# Fitting a minibinder to a partly aromatic, partly charged surface

A surface that mixes aromatic rings with charged and polar groups poses a chemical problem: a binder must cover the greasy parts without leaving polar atoms buried and unpartnered. The target here, a large polyvalent protein associated domain-containing protein from Nitrospira, presented such a site, built mostly from strands and loops.

Target sequence, possibly a single domain of the protein: MTEQQVIKKNLAVIRAYLKSKFPGCVITEESHPSLYHTFTVRHEKLHKGYKLRVGWSRLTDRSHTQEETRAELGHVDVASRMMQAGDKWFYW

Starting minibinder, 89 residues long: MSEYSEEELERFFGEFALKYLKNPKDRTNFVFAIEENGYEKLKRGLSLADFEDEKIKYILSKYPEAKEAFEILLKASSIEEALERLLSR

A model of the two together, with the target as the first chain:
């Protein structure tokens, strides 16, 4: 599996997690290769936005299955951490 | 020392990390530490010697050339000058 395929798999898990935690929100993404990948979650009607930066080393991680990554997102409670950060980035 | 915005500091330290921090985990940890804990101190003009963040100091101890490059930000008169000096090293 190529590094780019690993990154795509890890991003897909994170994206699905965010969609499930923030239903009805628009998710915007931007990649900064070798640094991090960003997710911005915006609730159009409430004018609320939440922000996540995922480290590149986590995206290139080959040692965890998608299920393990999903479990870690839940265990850390990334969605709550993003909400607690308010206008600032939560860094994972 | 120039006053820099958070966006300007983000640009500088992104390029800094890519150029000097060859280990990907060190790049991520450095960028996150700078953005979480360092920008307010850097905006006040604190040098690396006055900047006592333990994570940043630990990472930079592994990359001696990076320590010298860190001071470019303090000596430059603009972010564009700082980036030019950083990338020309």
């Amino acid at each position: 599996m190529t590094e780019q395929q690993v990154i795509k798999k890890n991003l897909a898990v994170i994206r699905a997690y965010l969609k499930s935690k923030f239903p009805g929100c628009v998710i915007t993404e931007e990649s900064h290769p070798s640094l991090y990948h960003t997710f911005t979650v915006r609730h159009e009607k409430l004018h609320k936005g939440y922000k996540l930066r995922v480290g590149w080393s986590r995206l290139t991680d080959r040692s965890h299955t998608q299920e393990e990554t999903r479990a870690e997102l839940g265990h850390v409670d990334v969605a709550s951490r993003m909400m607690q950060a308010g206008d600032k980035w939560f860094y994972w | 020392m120039s006053e820099y915005s958070e966006e300007e500091l983000e640009r500088f330290f992104g390029e800094f990390a890519l150029k000097y921090l060859k280990n990907p985990k060190d790049r991520t940890n450095f960028v996150f530490a700078i953005e979480e804990n360092g920008y307010e101190k850097l905006k006040r003009g604190l040098s690396l010697a006055d900047f006592e963040d333990e994570k940043i100091k630990y990472i930079l101890s592994k990359y001696p050339e990076a320590k010298e490059a860190f001071e470019i930000l303090l000596k430059a008169s603009s972010i564009e000058e700082a980036l030019e000096r950083l990338l020309s090293r």

The site included the target's Leu35, Tyr36, Arg53, Val54, Gly55, Tyr91 and Trp92 in strands, Ser34 in a loop and Ser57 in a helix. All complexes were modelled, and the outcomes drawn from them were predictions, not measurements. Each mutant was made from the best design so far, and its swaps were carried forward only if it improved on that design.

## 1. Thr28 to Phe and Glu54 to Pro

The binder's Thr28 lay in helix 2 and its Glu54 in helix 4. Neither had assignable contacts, since the starting design could not be placed reliably on the target. Predicted affinity after the swaps stood above that of the start, and both were kept.

Phe28 nestled against the target's Tyr36, Arg53, Val54, Gly55, Tyr91 and Trp92, while Pro54 made no consistent contact. The ring plausibly supplied a hydrophobic anchor, although this mutant could not separate the two contributions.

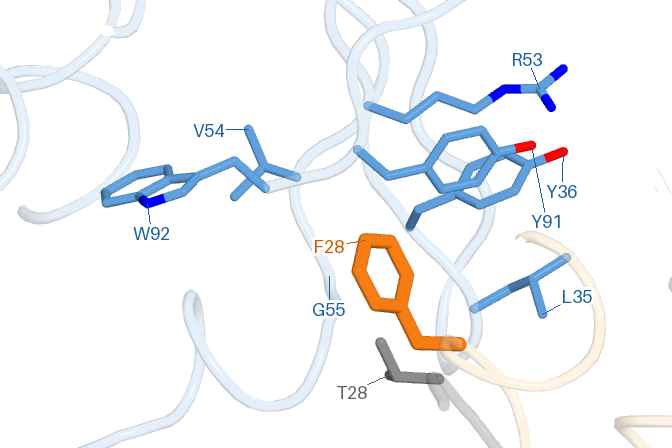
Thr28 to Phe, with the old side chain gray, the new one orange, and target residues including Tyr36, Arg53, Tyr91 and Trp92 blue. Only one of the repeated predictions is pictured each time, with dashes for its possible hydrogen bonds; the description keeps to bonds found in a majority of the models.

## 2. Glu10 to Asp

In binder helix 1, Glu10 formed a salt bridge with the target's Arg53. Modelling of the swap to Asp placed it far below the best design so far.

The mutant had no dependable binding position. Aspartate keeps the charge but is a methylene shorter, so it may have fallen short of the arginine.

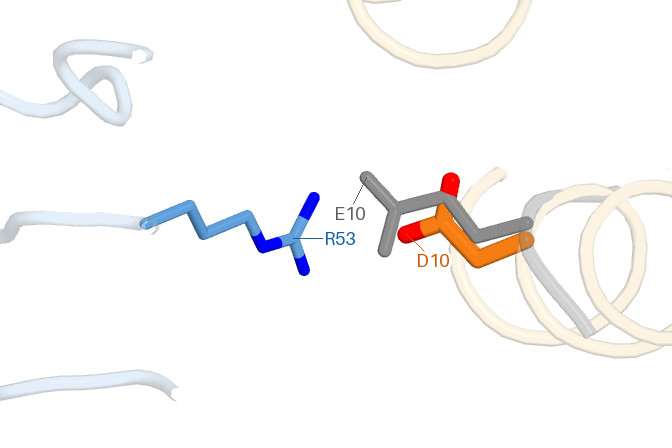
Glu10 to Asp, overlaid on the earlier design's pose beside the target's Arg53.

## 3. Pro24 to Lys

Pro24, in binder helix 2, only grazed the target's Ser57. The swap to Lys severely compromised predicted affinity.

No clear complex emerged. So faint a contact hardly explained the loss; perhaps proline's rigid ring helped shape the helix leading to Phe28.

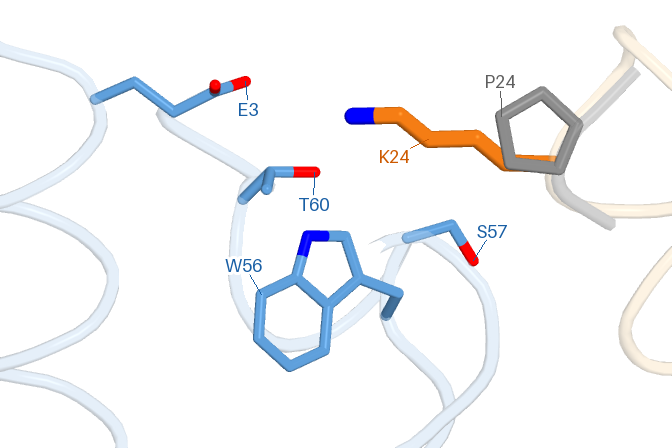
Pro24 to Lys, overlaid on the earlier pose near the target's Glu3, Trp56, Ser57 and Thr60.

## 4. Arg27 to Val

From binder helix 2, Arg27 hydrogen-bonded to the backbone of the target's Ser34. Computed affinity with Val stood far below that of the best design so far.

The binder's placement became uncertain. Valine's side chain cannot donate a hydrogen bond, and its branching suits helices poorly; either could have mattered.

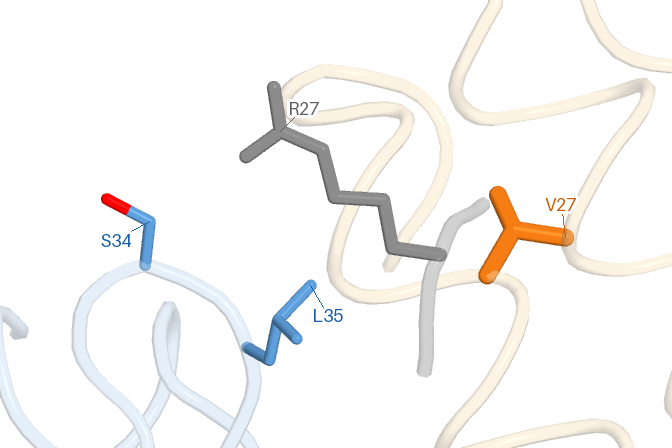
Arg27 to Val beside the target's Ser34 and Leu35.

## 5. Phe28 to Leu

The binder's Phe28 lay against the target patch that included Tyr36, Gly55, Tyr91 and Trp92. Evaluation of Leu in the model put it far behind the best design so far.

The mutant found no settled position. Hydrophobicity alone was apparently insufficient: a broad, flat ring can meet aromatic neighbours and cover the space above a glycine in a way leucine cannot.

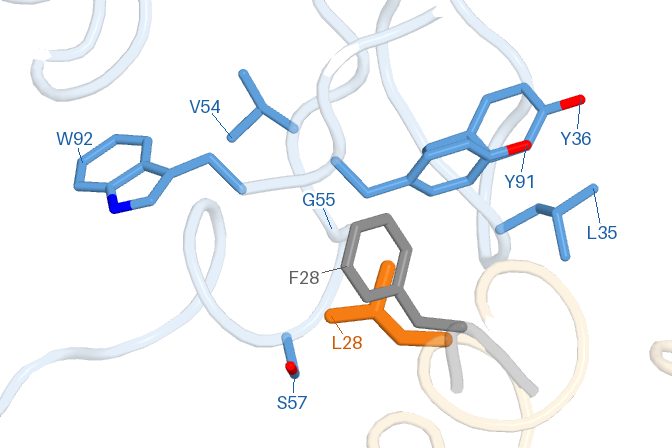
Phe28 to Leu, overlaid on the earlier pose among target residues including Tyr36, Gly55, Tyr91 and Trp92.

## 6. Phe32 to Lys

One turn along binder helix 2, Phe32 rested on the target's Tyr91. The swap to Lys greatly boosted predicted affinity and was carried forward.

Lys32 leaned on the same tyrosine, so the contact alone did not explain the gain. Lysine may have laid its carbon chain along the ring while its charged tip stayed in water, suiting a partly exposed position.

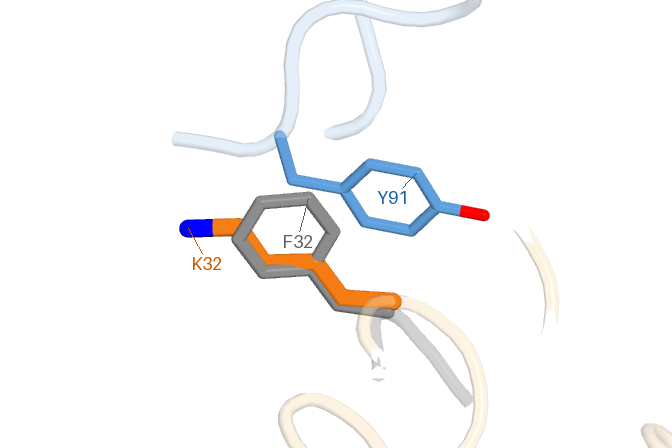
Phe32 to Lys beside the target's Tyr91.

## 7. Ala17 to Met and Arg27 to Met

Ala17, in binder helix 1, brushed the target's Leu35, while Arg27 now both pressed against the target's Ser34 and bonded to its backbone. Expected affinity with both methionines fell far below that of the best design so far.

No trustworthy arrangement remained. Losing the arginine's hydrogen bond would fit the earlier valine result, but crowding at position 17 could also have contributed.

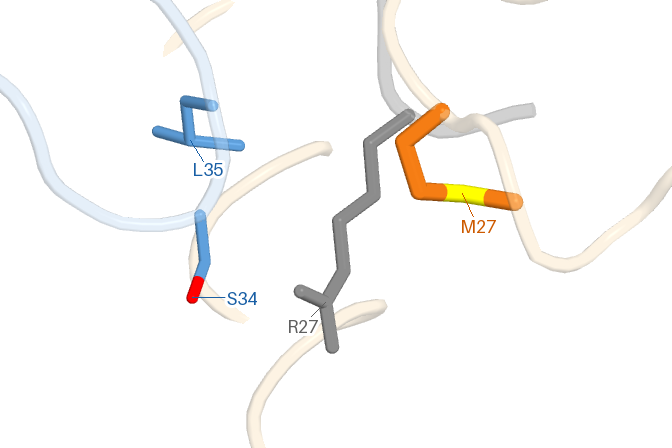
Arg27 to Met beside the target's Ser34 and Leu35.

## 8. Leu18 to His

Leu18, in binder helix 1, sat against the target's Ser34. The calculation for His placed it far below the best design so far.

The binder no longer docked convincingly. A polar, rigid imidazole probably fitted this spot less well than leucine, even though the neighbouring serine was itself polar.

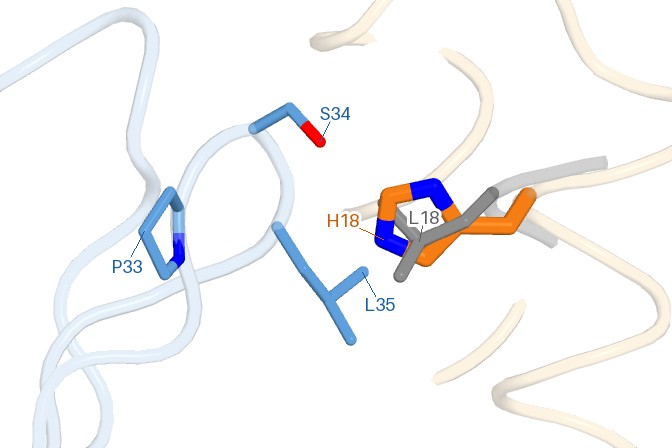
Leu18 to His near the target's Pro33, Ser34 and Leu35.

## 9. Leu21 to Ile

Leu21 occupied a binder loop and had no lasting contact with the target. The swap to Ile left predicted affinity about the same and was not kept.

Ile21 also stayed clear of the target. Elsewhere, the binder's Lys25 stopped packing against the target's Ser57, suggesting that this contact mattered little.

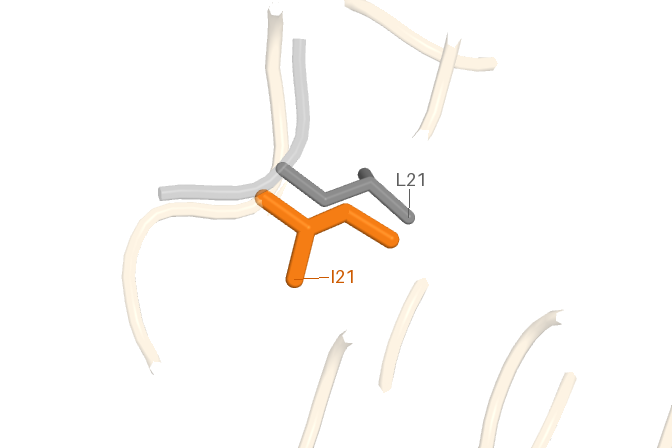
Leu21 to Ile, with no target residue close enough to draw.

## 10. Val31 to Ser

Val31, in binder helix 2, was tucked against the target's Leu35 and Tyr36. Modelled affinity with Ser stood far below that of the best design so far.

The complex became ill-defined. Small, polar serine likely left those hydrophobic side chains poorly covered.

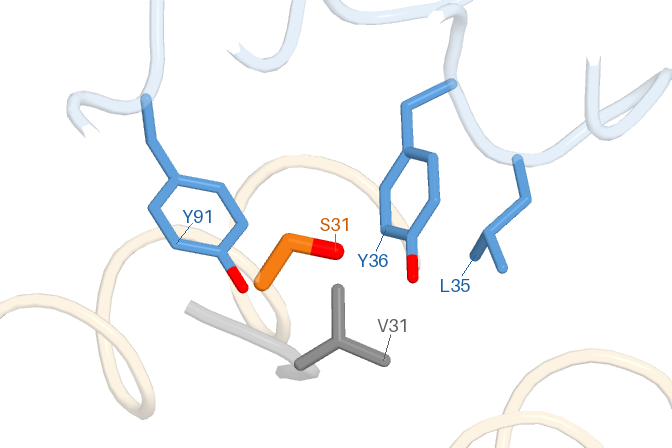
Val31 to Ser, overlaid on the earlier pose near the target's Leu35, Tyr36 and Tyr91.

## 11. Glu10 to Arg

This swap reversed the charge of the binder's Glu10, a salt-bridge partner of the target's Arg53. Modelling placed the mutant below the best design so far.

Arg10 found no regular partner. The binder also lost Lys25's packing with target Ser57, Phe28's with target Arg53, and Glu35's hydrogen bond to target Tyr91. Together with the Asp result, this suggested that both charge and reach mattered. The contacts did not explain why reversal cost less than shortening, though the two mutants had different parents.

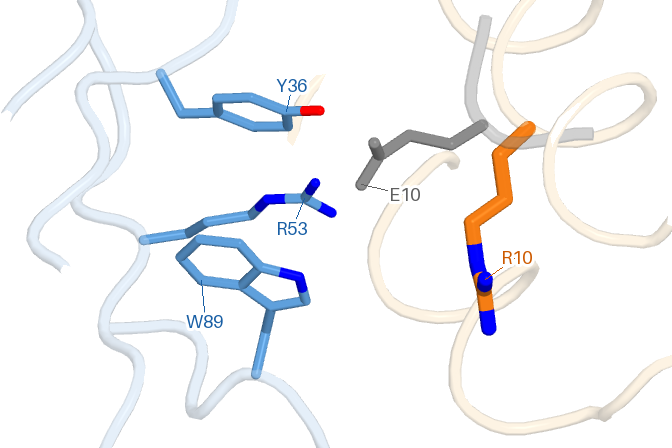
Glu10 to Arg near the target's Tyr36, Arg53 and Trp89.

## 12. Val31 to Asn

The binder's Val31, lying against the target's Leu35 and Tyr36, next became Asn. The swap sharply compromised computed affinity.

The model offered no reliable placement. Asparagine is larger than serine yet fared similarly, pointing to polarity as the likely shared problem.

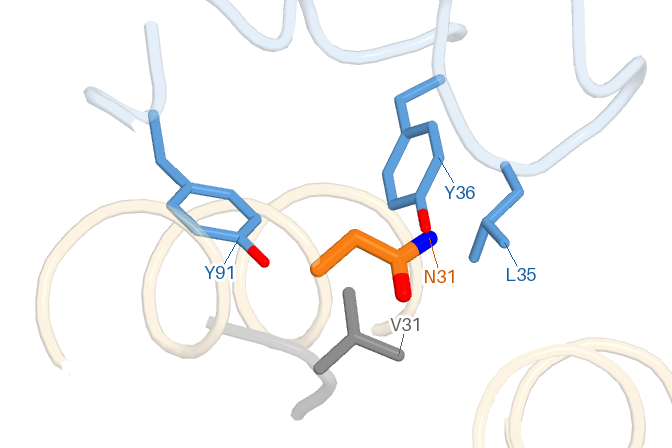
Val31 to Asn, overlaid on the earlier pose beside the target's Leu35, Tyr36 and Tyr91.

## 13. Lys25 to Ser and Val31 to Leu

In binder helix 2, Lys25 touched the target's Ser57, and Val31 its Leu35 and Tyr36. Predicted affinity after both swaps stood about level with that of the best design so far, and neither was kept.

Ser25 only skimmed Ser57, while Leu31 retained valine's partners and reached the target's Tyr91. The binder's Leu18 and Arg27 gained packing with target Leu35, and its Glu35 gained a backbone hydrogen bond with target Lys88. In exchange, Arg27 lost packing with target Ser34, and Phe28 with target Arg53 and Val54. Position 31 seemed to tolerate a larger hydrophobic residue, at least alongside Ser25, with gains and losses perhaps cancelling.

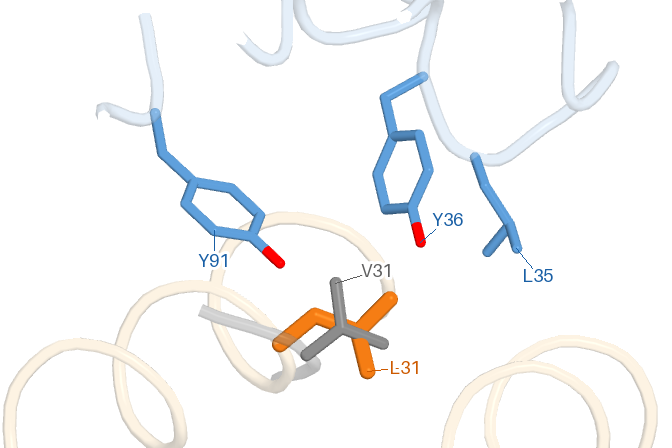
Val31 to Leu near the target's Leu35, Tyr36 and Tyr91.

## 14. Gly14 to Trp

Gly14, in binder helix 1, made glancing contact with the target's Leu35. The calculation for Trp put it far behind the best design so far.

Trp14 reached the target's His32, but the binder lost Glu10's salt bridge to target Arg53, along with Leu18's packing with target Ser34 and Lys25's with target Ser57. The bulky indole probably wedged helix 1 away from the surface.

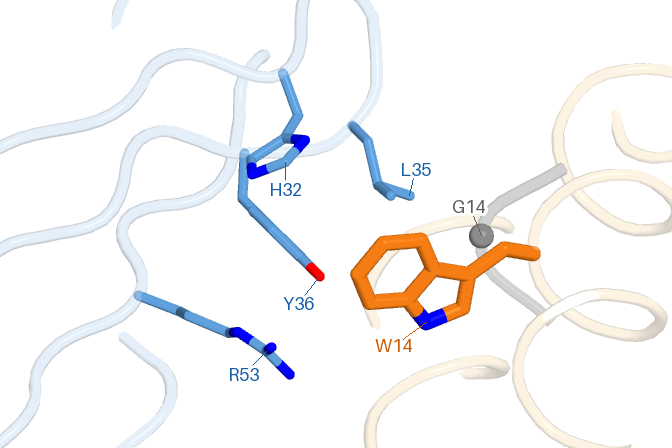
Gly14 to Trp among the target's His32, Leu35, Tyr36 and Arg53.

## 15. Glu35 to Lys

Glu35, in binder helix 2, formed a salt bridge with the target's Arg53 and both hydrogen-bonded to and rested on its Tyr91. The swap to Lys heavily compromised expected affinity.

No well-defined complex survived. A positive charge near Arg53 was probably repelled, and lysine's ammonium group could not accept a hydrogen bond from the tyrosine.

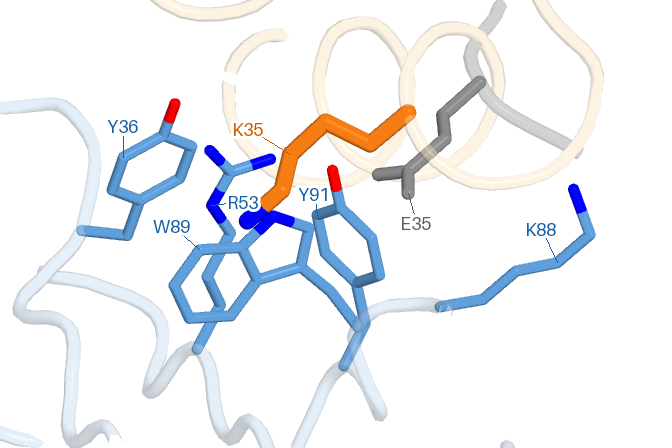
Glu35 to Lys, overlaid on the earlier pose near target residues including Arg53, Lys88 and Tyr91.

## 16. Glu10 to Tyr and Glu35 to Ile

Both binder glutamates paired with the target's Arg53, and Glu35 also engaged its Tyr91. Computed affinity after the swaps stood far below that of the best design so far.

The binder could not be positioned with any certainty. Removing both acids likely deprived Arg53 of its countercharges, although neither swap could be blamed individually.

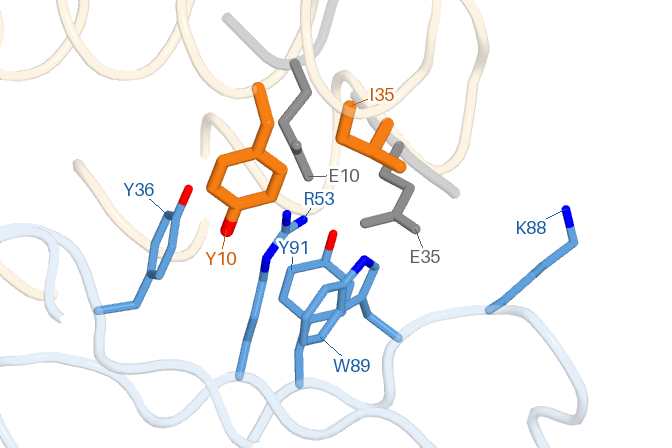
Glu10 to Tyr and Glu35 to Ile near target residues including Tyr36, Arg53 and Tyr91.

## 17. Phe28 to Pro

The binder's Phe28, spread across the target's strands around Gly55, was changed to Pro. Modelling placed this mutant far below the best design so far.

As with leucine, no dependable docking remained. Loss of the aromatic ring was the likely common cause, and proline may also have distorted helix 2.

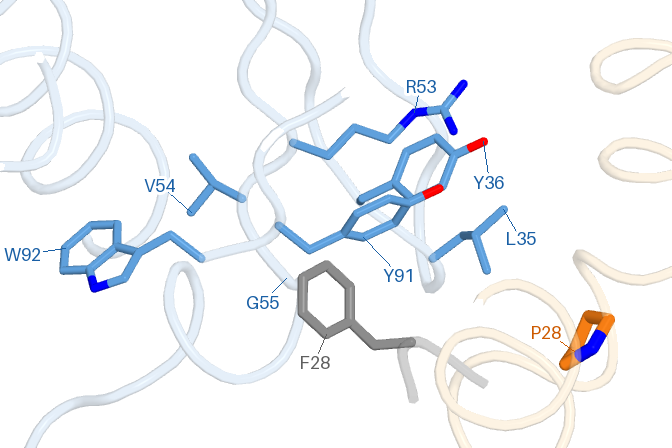
Phe28 to Pro, overlaid on the earlier pose among target residues including Tyr36, Gly55, Tyr91 and Trp92.

## 18. Glu35 to Asp

This swap shortened the binder's Glu35, which contacted the target's Arg53 and Tyr91. It boosted predicted affinity and was kept.

Asp35 retained the hydrogen bond and packing with Tyr91 but gave up the salt bridge, which was thus apparently dispensable. A shorter acid may have held the tyrosine at a smaller cost in flexibility, though the contacts alone did not explain the gain.

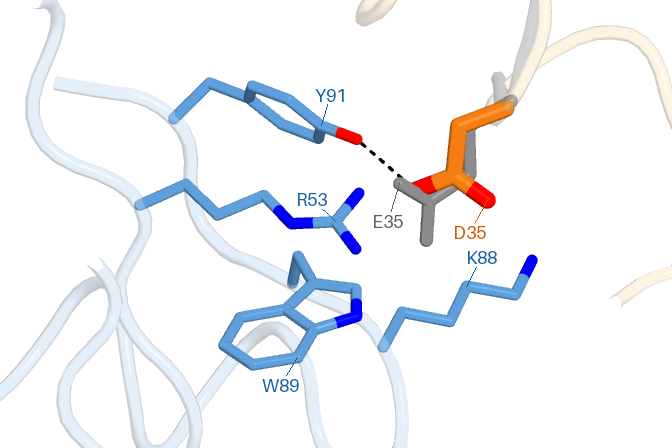
Glu35 to Asp near the target's Arg53, Lys88, Trp89 and Tyr91.

## What this target wanted from a binder

The best design overall combined Thr28 to Phe, Phe32 to Lys, Glu35 to Asp and Glu54 to Pro. It had a confidently modelled interface and was predicted to bind far better than the start.

Final sequence: MSEYSEEELERFFGEFALKYLKNPKDRFNFVKAIDENGYEKLKRGLSLADFEDPKIKYILSKYPEAKEAFEILLKASSIEEALERLLSR

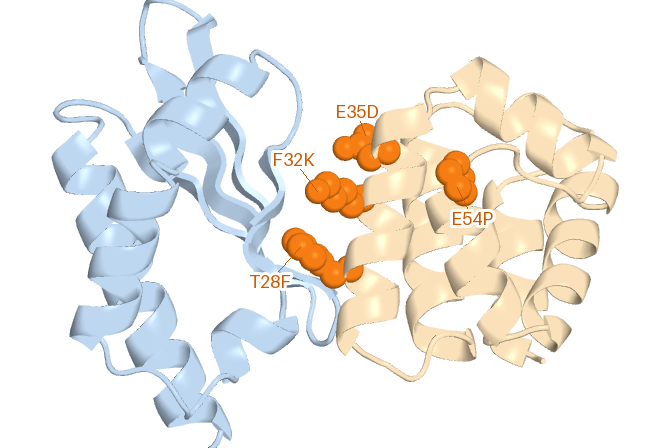
The whole final complex, with the target pale blue, the binder pale orange and side chains that differ from the start as orange spheres.

The predictions favored an interface carried mainly by binder helix 2. It called for an aromatic Phe28 over the target's strands, a hydrophobic residue at position 31 against target Leu35 and Tyr36, and Arg27 reaching the backbone of target Ser34. Beside target Tyr91, Lys was preferred to Phe at position 32, and a short acid at position 35. In helix 1, the predictions favored the longer acid Glu10 for target Arg53, Leu18 against target Ser34, and little bulk at position 14.

They disfavored polar residues at binder positions 18 and 31, positive charge at 10 or 35, and the tested replacements of Pro24, Arg27 and Phe28. Even conservative swaps depended on their setting: Glu to Asp was predicted to help at position 35 and to do great harm at position 10.